The target was glutaredoxin-2 from Gammaproteobacteria.

Target sequence: MKLFIYDHCPFCVKARMIFGLKDLPVRLVTLLSDDEITPTSMIGKKMAPILQKDDGSYLPESMDIVHYVDNLDGKPLLTGKTNPAIAAWLQHTATYVNKLLLPRFANADFEEFATDNARRYFSDKKQAASGDFAVLLADSADLIAQLEEDLATLSPLIQSSEAVNGTLSEDDIHLFPLLRSLSIVAGVALPDNVEAYRNHMAQRVDIPLLFDMEQ

Starting minibinder sequence: SQLSLAEIASRLKRILEQLEHPDSGWDAFFALQDAIEVIRRYKASGREGDSEDSDRIAELIREIGEVAERLKTHPGEEIALAALVAISAA

Predicted complex (target, then binder):
Amino acid sequence: MKLFIYDHCPFCVKARMIFGLKDLPVRLVTLLSDDEITPTSMIGKKMAPILQKDDGSYLPESMDIVHYVDNLDGKPLLTGKTNPAIAAWLQHTATYVNKLLLPRFANADFEEFATDNARRYFSDKKQAASGDFAVLLADSADLIAQLEEDLATLSPLIQSSEAVNGTLSEDDIHLFPLLRSLSIVAGVALPDNVEAYRNHMAQRVDIPLLFDMEQ
Amino acid sequence: SQLSLAEIASRLKRILEQLEHPDSGWDAFFALQDAIEVIRRYKASGREGDSEDSDRIAELIREIGEVAERLKTHPGEEIALAALVAISAA
């Protein structure tokens, strides 16, 4: 099977995670950020992730991919109950977290930005949505302080470094990609158990953290 | 400080464009949370129905609600979408 991705994208990380959790091989294919033709030819729109199944058919949508892959062998791993407090935490942090992430992603050496046109495509589109990156970067100290307060509220919600709710659940699929993305932000102090969870999950799913591109 | 009605309308228009043309479910999820926050603050300000700008804002809120109902972005989206629909209907 092939998985078409952007390496920076947290929702592409959701789809990558389930292959790692299931110990299933997958070929990762990184799309250029400005490639409208390839994803449109596959699924009729410019979106990632896209799974190409062994029969050659395409499956869009990160959580549809997760459910498909988790159920392939009839032995799903994501059997734990979800905690509404995790969803609420993610919804709250989503009000500001992109202001830290998007400028740093645009400036980093992700494969989807290998050409100047691809990087400019991403930067122009995300600035139109979220504001001038130079202004967002200037506000980083205040946003990091808010994030550290919010990470302190996440700490008591983590039951185990192996699974946020003690048993693997969809909450792990939603939480880890954000925590991985945060490794690109210099100067963010995580509570010890949150950092342990992120490190354990990254090794478990074989997805590298972003410290080498830290800003 | 409190955004002007023109600034609110401009922000909601950008949110609508992001919801209509996301590169991934992450773009859509972020835009939904941004919309909920902007709309909640607007409604709390008590400026609904005061001007042509507030009529424009009401139309953008309705359009955002319609696009959001078609999205598959996140578990728990039902709660976020229900909140957005409730805010849009008020």

All structures and binding outcomes described here were computed, and none was measured.

The first mutant swapped Gln18 to Arg in helix 1 of the binder, where the glutamine rested against the target's Ala129. Predicted affinity was far lower than for the starting design, which remained the reference. The mutant could not be placed reliably on the target. One possible reason was that arginine brought a positive charge toward a helix already carrying the target's Lys125 and Lys126.

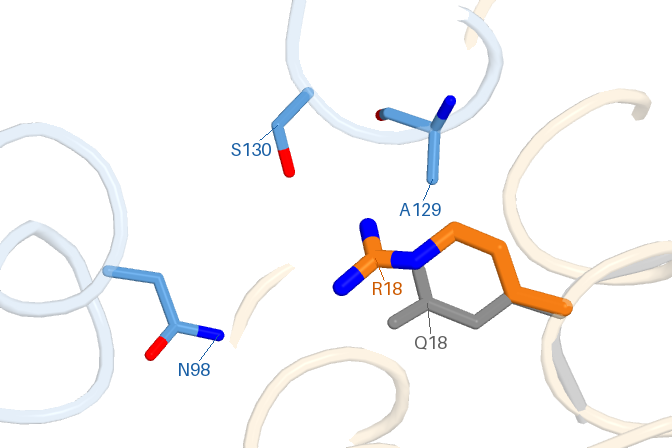
Gln18 to Arg overlaid on the reference pose near target Asn98, Ala129 and Ser130, with the old side chain gray, the new one orange and target residues blue. In every panel, a dashed line is a polar contact in that particular model; the text goes by what most predictions agree on, which may be fewer bonds.

Trp26 to Phe changed a helix 2 residue that lay against the target's Pro10, Phe11 and Asn98 and hydrogen-bonded to that asparagine. The modelled interaction got weaker, and tryptophan was kept. No dependable arrangement emerged for the mutant. Phenylalanine is smaller and lacks the indole NH, so it probably could not fill the site as tryptophan did.

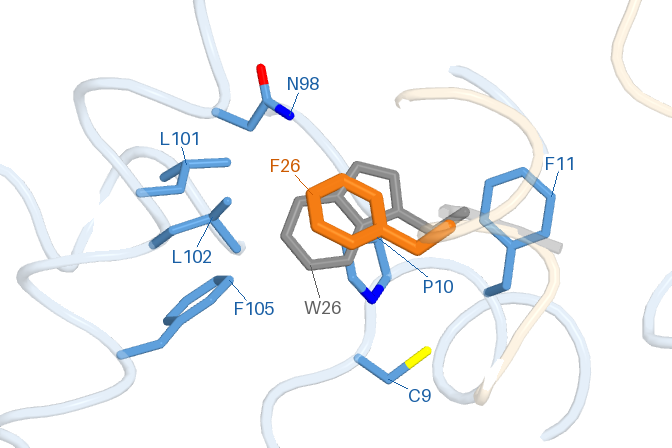
Trp26 to Phe among target Pro10, Phe11, Asn98, Leu102 and Phe105.

In the binder loop after helix 1, His21 to Glu replaced a residue that made a backbone hydrogen bond to the target's Lys125. This swap was predicted to impair binding and was dropped. The backbone bond survived, but glutamate formed no salt bridge with the lysine, and the binder's His74 lost contact with the target's His174. The local contacts did not explain the decline.

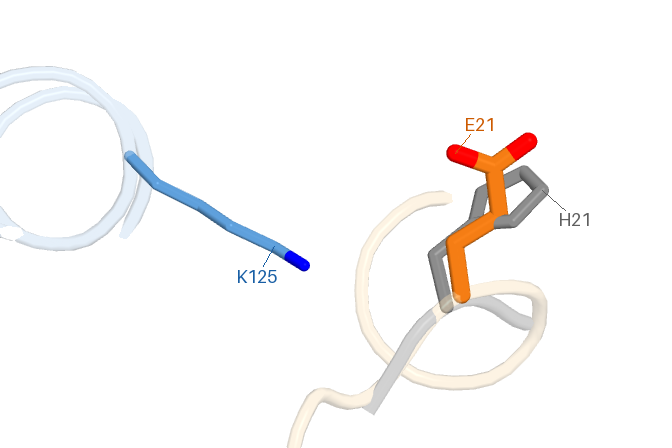
His21 to Glu beside target Lys125.

Arg11 to Tyr altered a helix 1 position that had no consistent contact with the target. Predicted affinity decreased sharply, leaving the reference unchanged. The mutant's position on the target was uncertain, and there was no arginine contact whose loss could account for that. A broad, rigid ring may have been hard to accommodate at this edge of the interface.

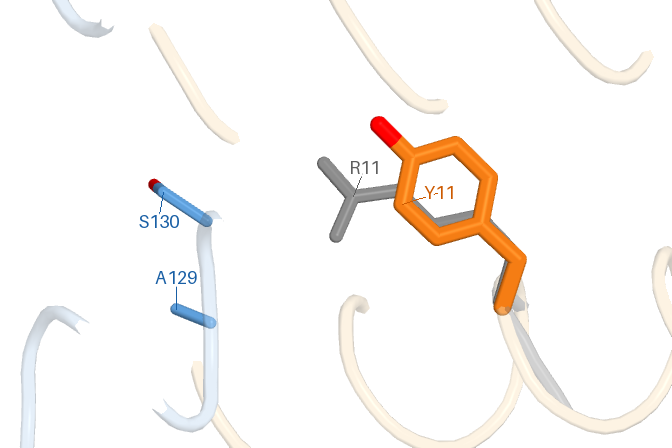
Arg11 to Tyr overlaid on the reference pose, near target Ala129 and Ser130.

Thr73 to Ser removed a methyl group in the binder loop before helix 4, from a residue with no lasting target contact. Predicted affinity was about the same, and the swap was not carried forward. Serine also stayed clear of the target, which suggested that the methyl group mattered little to the interface.

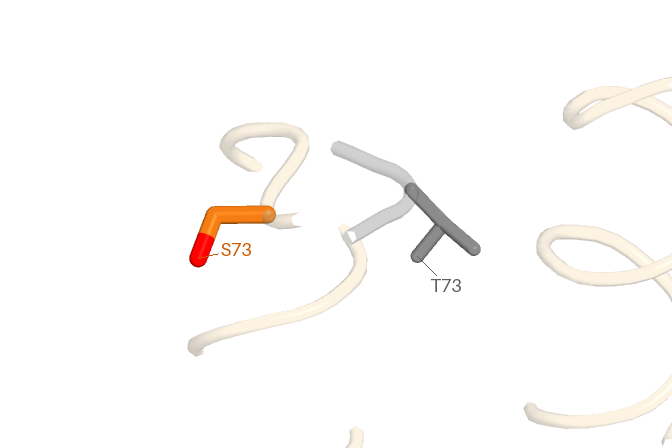
Thr73 to Ser, with the earlier binder overlaid on the new pose and no target residue close enough to draw.

Further along that loop, Gly76 to Asp added a side chain where the binder had only grazed the target's Gln91. The modelled interaction got much stronger, and this mutant became the reference. Asp76 formed a salt bridge with the target's Lys14 and settled against its Phe11 and Met63. The binder also shifted: its Arg14 reached target Ala128, its His74 hydrogen-bonded to target Glu61, and its Pro75 met target Asp64. Binder residues His74 and Pro75 both left the target's His174, and Trp26 lost its hydrogen bond to target Asn98. The new charge pair probably anchored the loop, although the rearrangement may also have contributed.

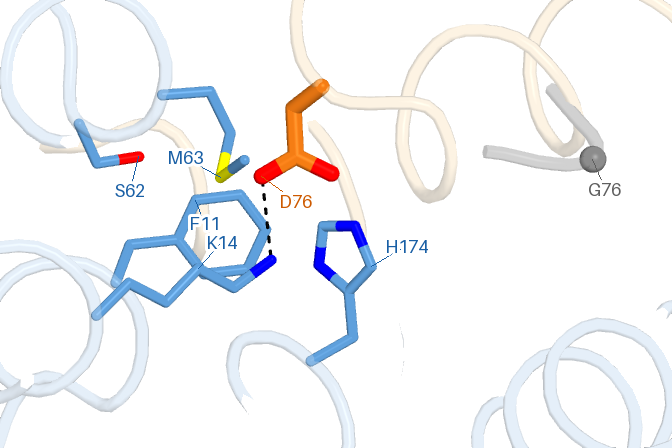
Gly76 to Asp, with the earlier binder overlaid on the new pose, among target Phe11, Lys14, Met63 and His174.

Asp76 to Tyr then exchanged that carboxylate, paired with the target's Lys14 and adjoining its Phe11 and Met63, for a phenol ring. Predicted affinity was far lower, so aspartate stayed. The complex had no well-defined geometry. Despite the hydrophobic neighbours, the site seemed to favor a small, negatively charged group over an aromatic one.

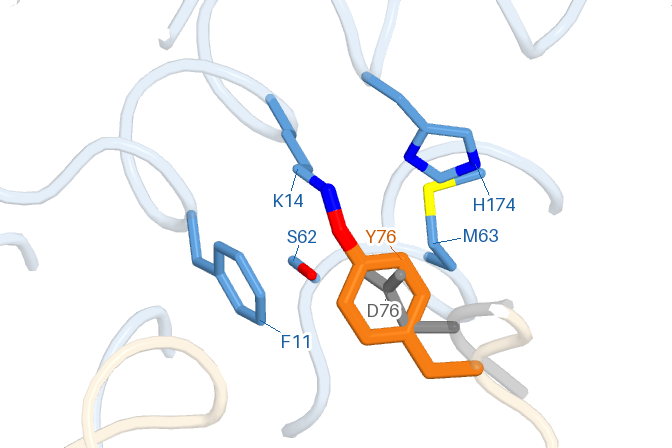
Asp76 to Tyr with target Phe11, Lys14, Ser62, Met63 and His174.

Asp76 to Trp put an indole in place of the same partner of target Lys14. It was predicted to impair binding severely and was set aside. No trustworthy placement was found for this mutant either. Both aromatic swaps removed the charge and added bulk, so the two likely causes could not be separated.

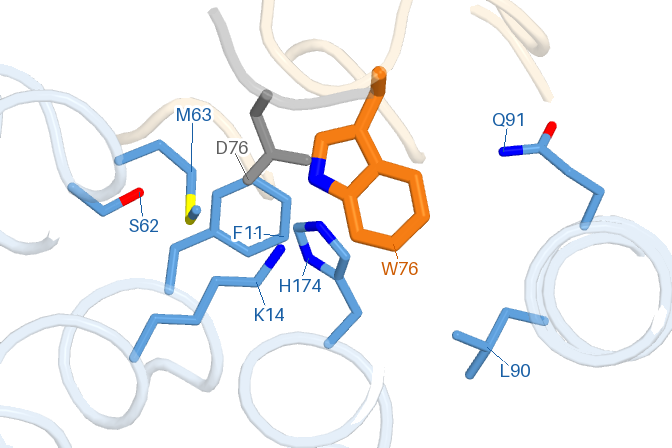
Asp76 to Trp overlaid on the reference pose, with target Phe11, Lys14, Met63, Leu90 and Gln91.

On helix 2 of the binder, Asp34 to Glu lengthened a side chain that hydrogen-bonded to the target's Ser130. The modelled interaction was essentially unchanged, and Asp34 was retained. Glutamate only brushed the target's Ala129 and Ser130. The lost hydrogen bond was probably worth little, as is common where water competes for polar groups.

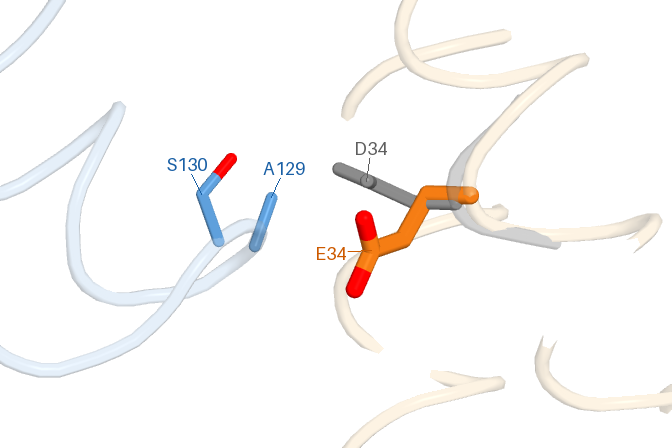
Asp34 to Glu next to target Ala129 and Ser130.

Ile79 to Ala shortened a residue in the binder's helix 4 that leaned on the target's Phe11. Predicted affinity decreased steeply, and the reference stood. Alanine made only a glancing contact with target Gln91. The binder's Gln33 lost its hydrogen bond to that glutamine, and Pro75 parted from target Asp64. The binder regained the bond from Trp26 to target Asn98, and its Glu77 no longer sat near the like-charged target Asp171, but these changes apparently could not make up for the lost hydrophobic contact with Phe11.

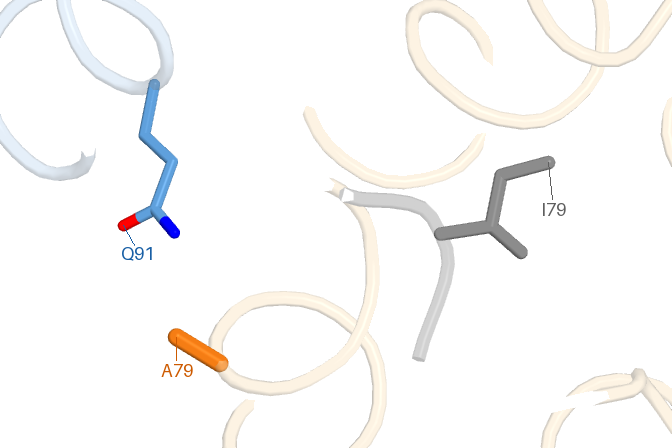
Ile79 to Ala near target Gln91, with the earlier binder overlaid on the new pose.

Pro75 to Tyr replaced the binder loop residue that sat against the target's Asp64. Predicted affinity was lower, and proline was kept. Tyrosine touched the same aspartate, so the contacts offered no explanation. Proline restricts the backbone and may have helped hold the neighbouring Asp76 in position.

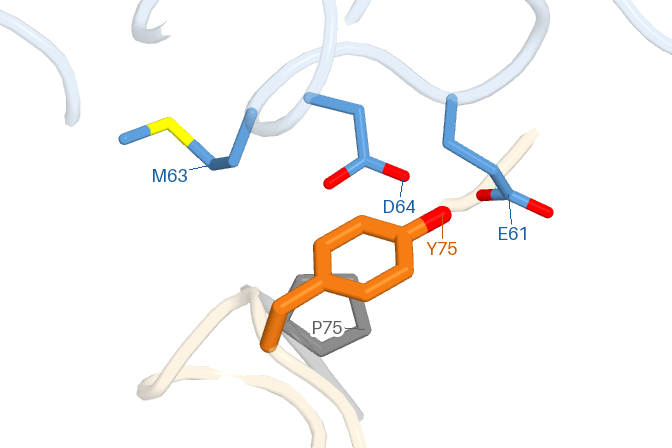
Pro75 to Tyr beside target Glu61, Met63 and Asp64.

Asp27 to Asn turned an acid into an amide in helix 2, where the aspartate formed a salt bridge with the target's Lys126. The modelled interaction got much weaker, and the swap was discarded. The mutant had no reliable binding geometry. Because the two side chains are nearly the same size, the negative charge was very likely what mattered.

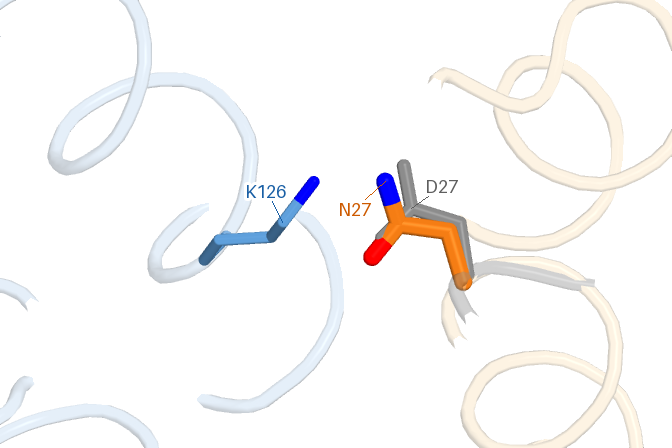
Asp27 to Asn overlaid on the reference pose, beside target Lys126.

Gln18 to Glu made the opposite chemical change in helix 1, at a glutamine that now lay against the target's Lys125. Predicted affinity hardly moved, and the reference kept Gln18. Glutamate preserved that contact and added a salt bridge to target Lys126, while the binder's Arg11 touched target Ser130 and hydrogen-bonded to its backbone. The extra pair may have added little because the binder's Asp27 already engaged that lysine. Still, tolerance of glutamate but not arginine was consistent with a positively charged patch on the target.

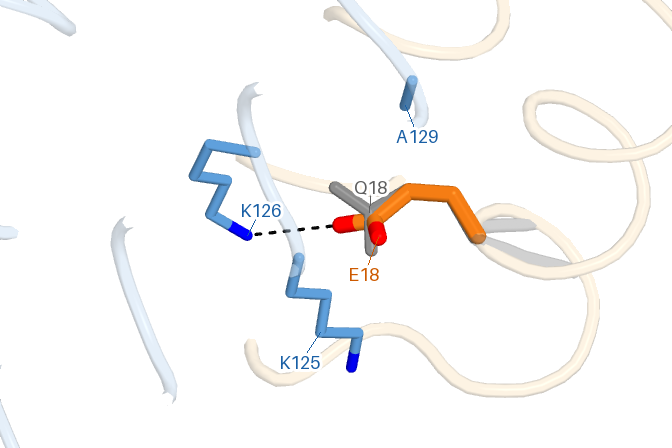
Gln18 to Glu with target Lys125, Lys126 and Ala129.

Phe30 to Val put a small branched side chain in helix 2, where the ring had covered the target's Ala94, Val97 and Asn98. The swap was predicted to improve binding, and the mutant, carrying both Val30 and Asp76, became the reference. Valine touched only Asn98 of the three. Elsewhere, the binder's Arg14 and Ile15 reached target Ala129, and its Asp23 hydrogen-bonded to target Tyr121. Binder Pro22 left target Met47, Asp23 lost its close packing with target Lys125, and Gln33 lost its hydrogen bond to target Gln91. The smaller residue plausibly let helix 1 seat more closely.

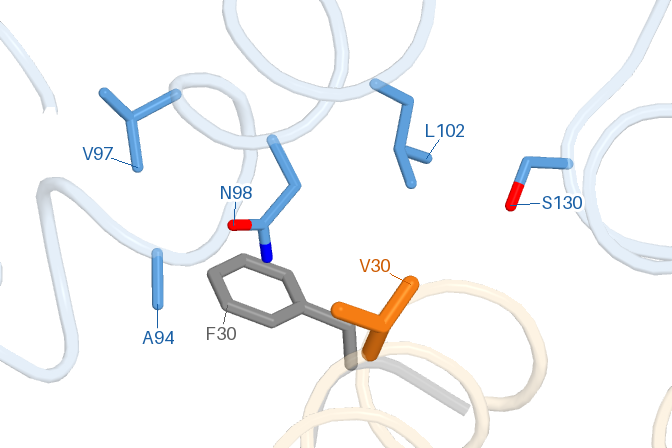
Phe30 to Val among target Ala94, Val97, Asn98, Leu102 and Ser130.

In the binder's helix 4, Ala82 to Val enlarged a residue with a backbone hydrogen bond to the target's Gln91. There was no real change in predicted affinity, and alanine stayed. Valine made the same bond, which presumably depended little on the side chain.

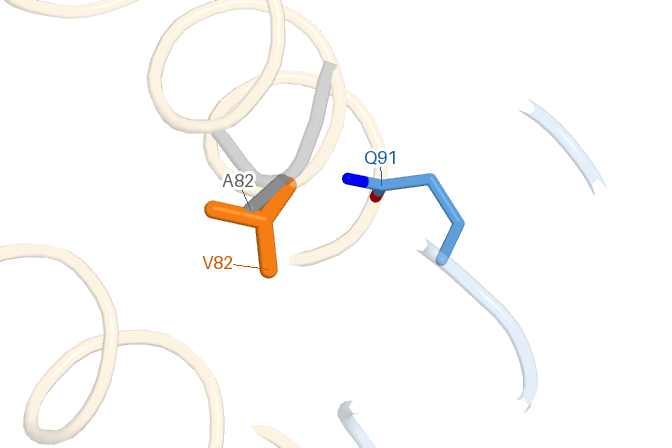
Ala82 to Val beside target Gln91.

Phe29 to Asn introduced a small polar group in helix 2, in place of a ring that contacted the target's Phe11 and Ala94. The modelled interaction was about as strong as before, and the swap was not adopted. Asparagine scarcely reached either residue. The binder's Trp26 gained contact with target Phe122, its Leu81 met target Ala87, and its Gln33 hydrogen-bonded to target Gln91, while its Glu78 and Ala82 lost their backbone bonds to that glutamine. These gains and losses may have cancelled out.

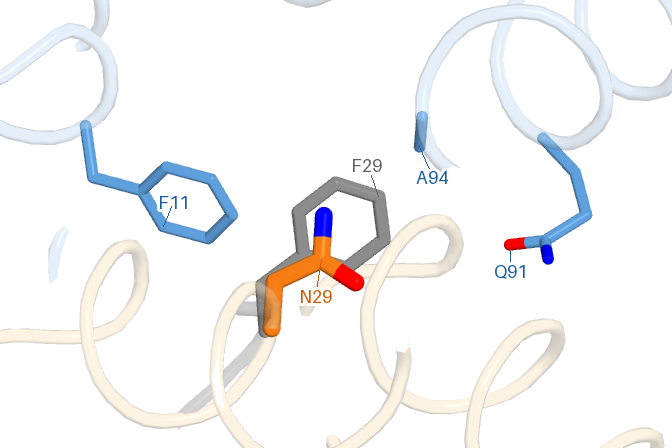
Phe29 to Asn with target Phe11, Gln91 and Ala94.

Ala82 to Arg placed a long, charged side chain on the binder residue whose backbone bonded to target Gln91. Predicted affinity remained similar, so the reference was unchanged. Arginine kept the backbone bond and added a side-chain hydrogen bond to the same glutamine, and the binder's Gln33 touched target Thr95. The cost of ordering a flexible side chain may have offset these additions.

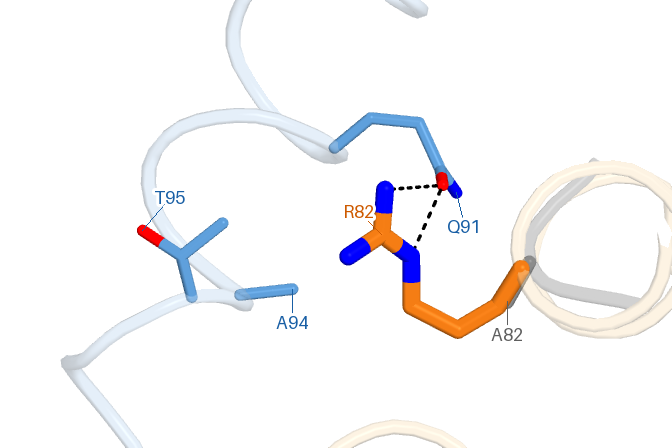
Ala82 to Arg near target Gln91, Ala94 and Thr95.

Arg11 to Ile removed a charge from helix 1, where the arginine by now rested on the target's Ala129. It was predicted neither to improve nor to impair binding appreciably, and Arg11 was retained. Isoleucine only skimmed Ala129. Arginine therefore seemed dispensable, and the earlier tyrosine result more likely reflected the added ring than the missing charge.

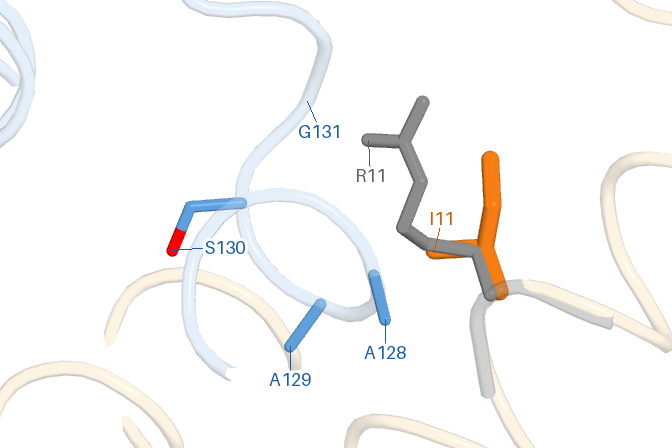
Arg11 to Ile alongside target Ala128, Ala129, Ser130 and Gly131.

The best design overall combined Gly76 to Asp with Phe30 to Val. Its predicted affinity was far higher than that of the starting design, and its interface was modelled with confidence.

Final sequence: SQLSLAEIASRLKRILEQLEHPDSGWDAFVALQDAIEVIRRYKASGREGDSEDSDRIAELIREIGEVAERLKTHPDEEIALAALVAISAA

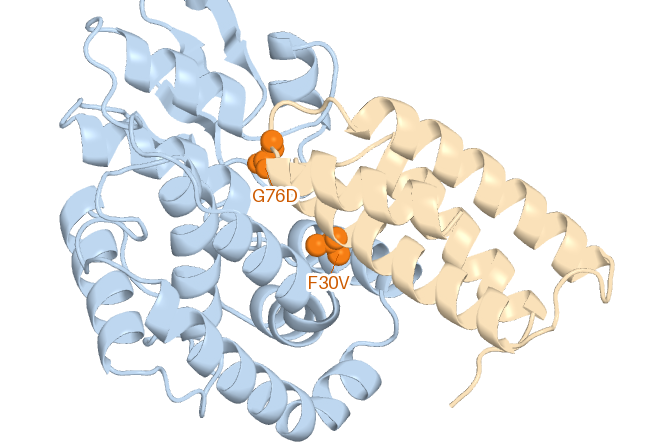
The whole final complex, with the target pale blue, the binder pale orange and the changed side chains, Val30 and Asp76, as orange spheres.

Taken together, the predictions favored a binder that paired acidic residues with the target's lysines and covered its Phe11 with hydrophobic side chains. The clearest charge pairs were binder Asp76 with target Lys14 and binder Asp27 with target Lys126. The binder's Asp23 also formed salt bridges with target Lys46 and Lys125, although it was never varied. Around the target's Phe11, the binder did better with tryptophan than phenylalanine at position 26, and much better with isoleucine than alanine at 79. Compact valine was preferred to phenylalanine at 30, and His21 and Pro75 were worth keeping in the binder's loops.

The changes to avoid in the binder, by these predictions, were aromatic rings at 76, tyrosine at 11 or 75, arginine at 18, glutamate at 21 and loss of the charge at 27. Positions 29, 34, 73 and 82 tolerated the swaps tried, and additional polar contacts from 18 or 82 did not by themselves increase predicted affinity.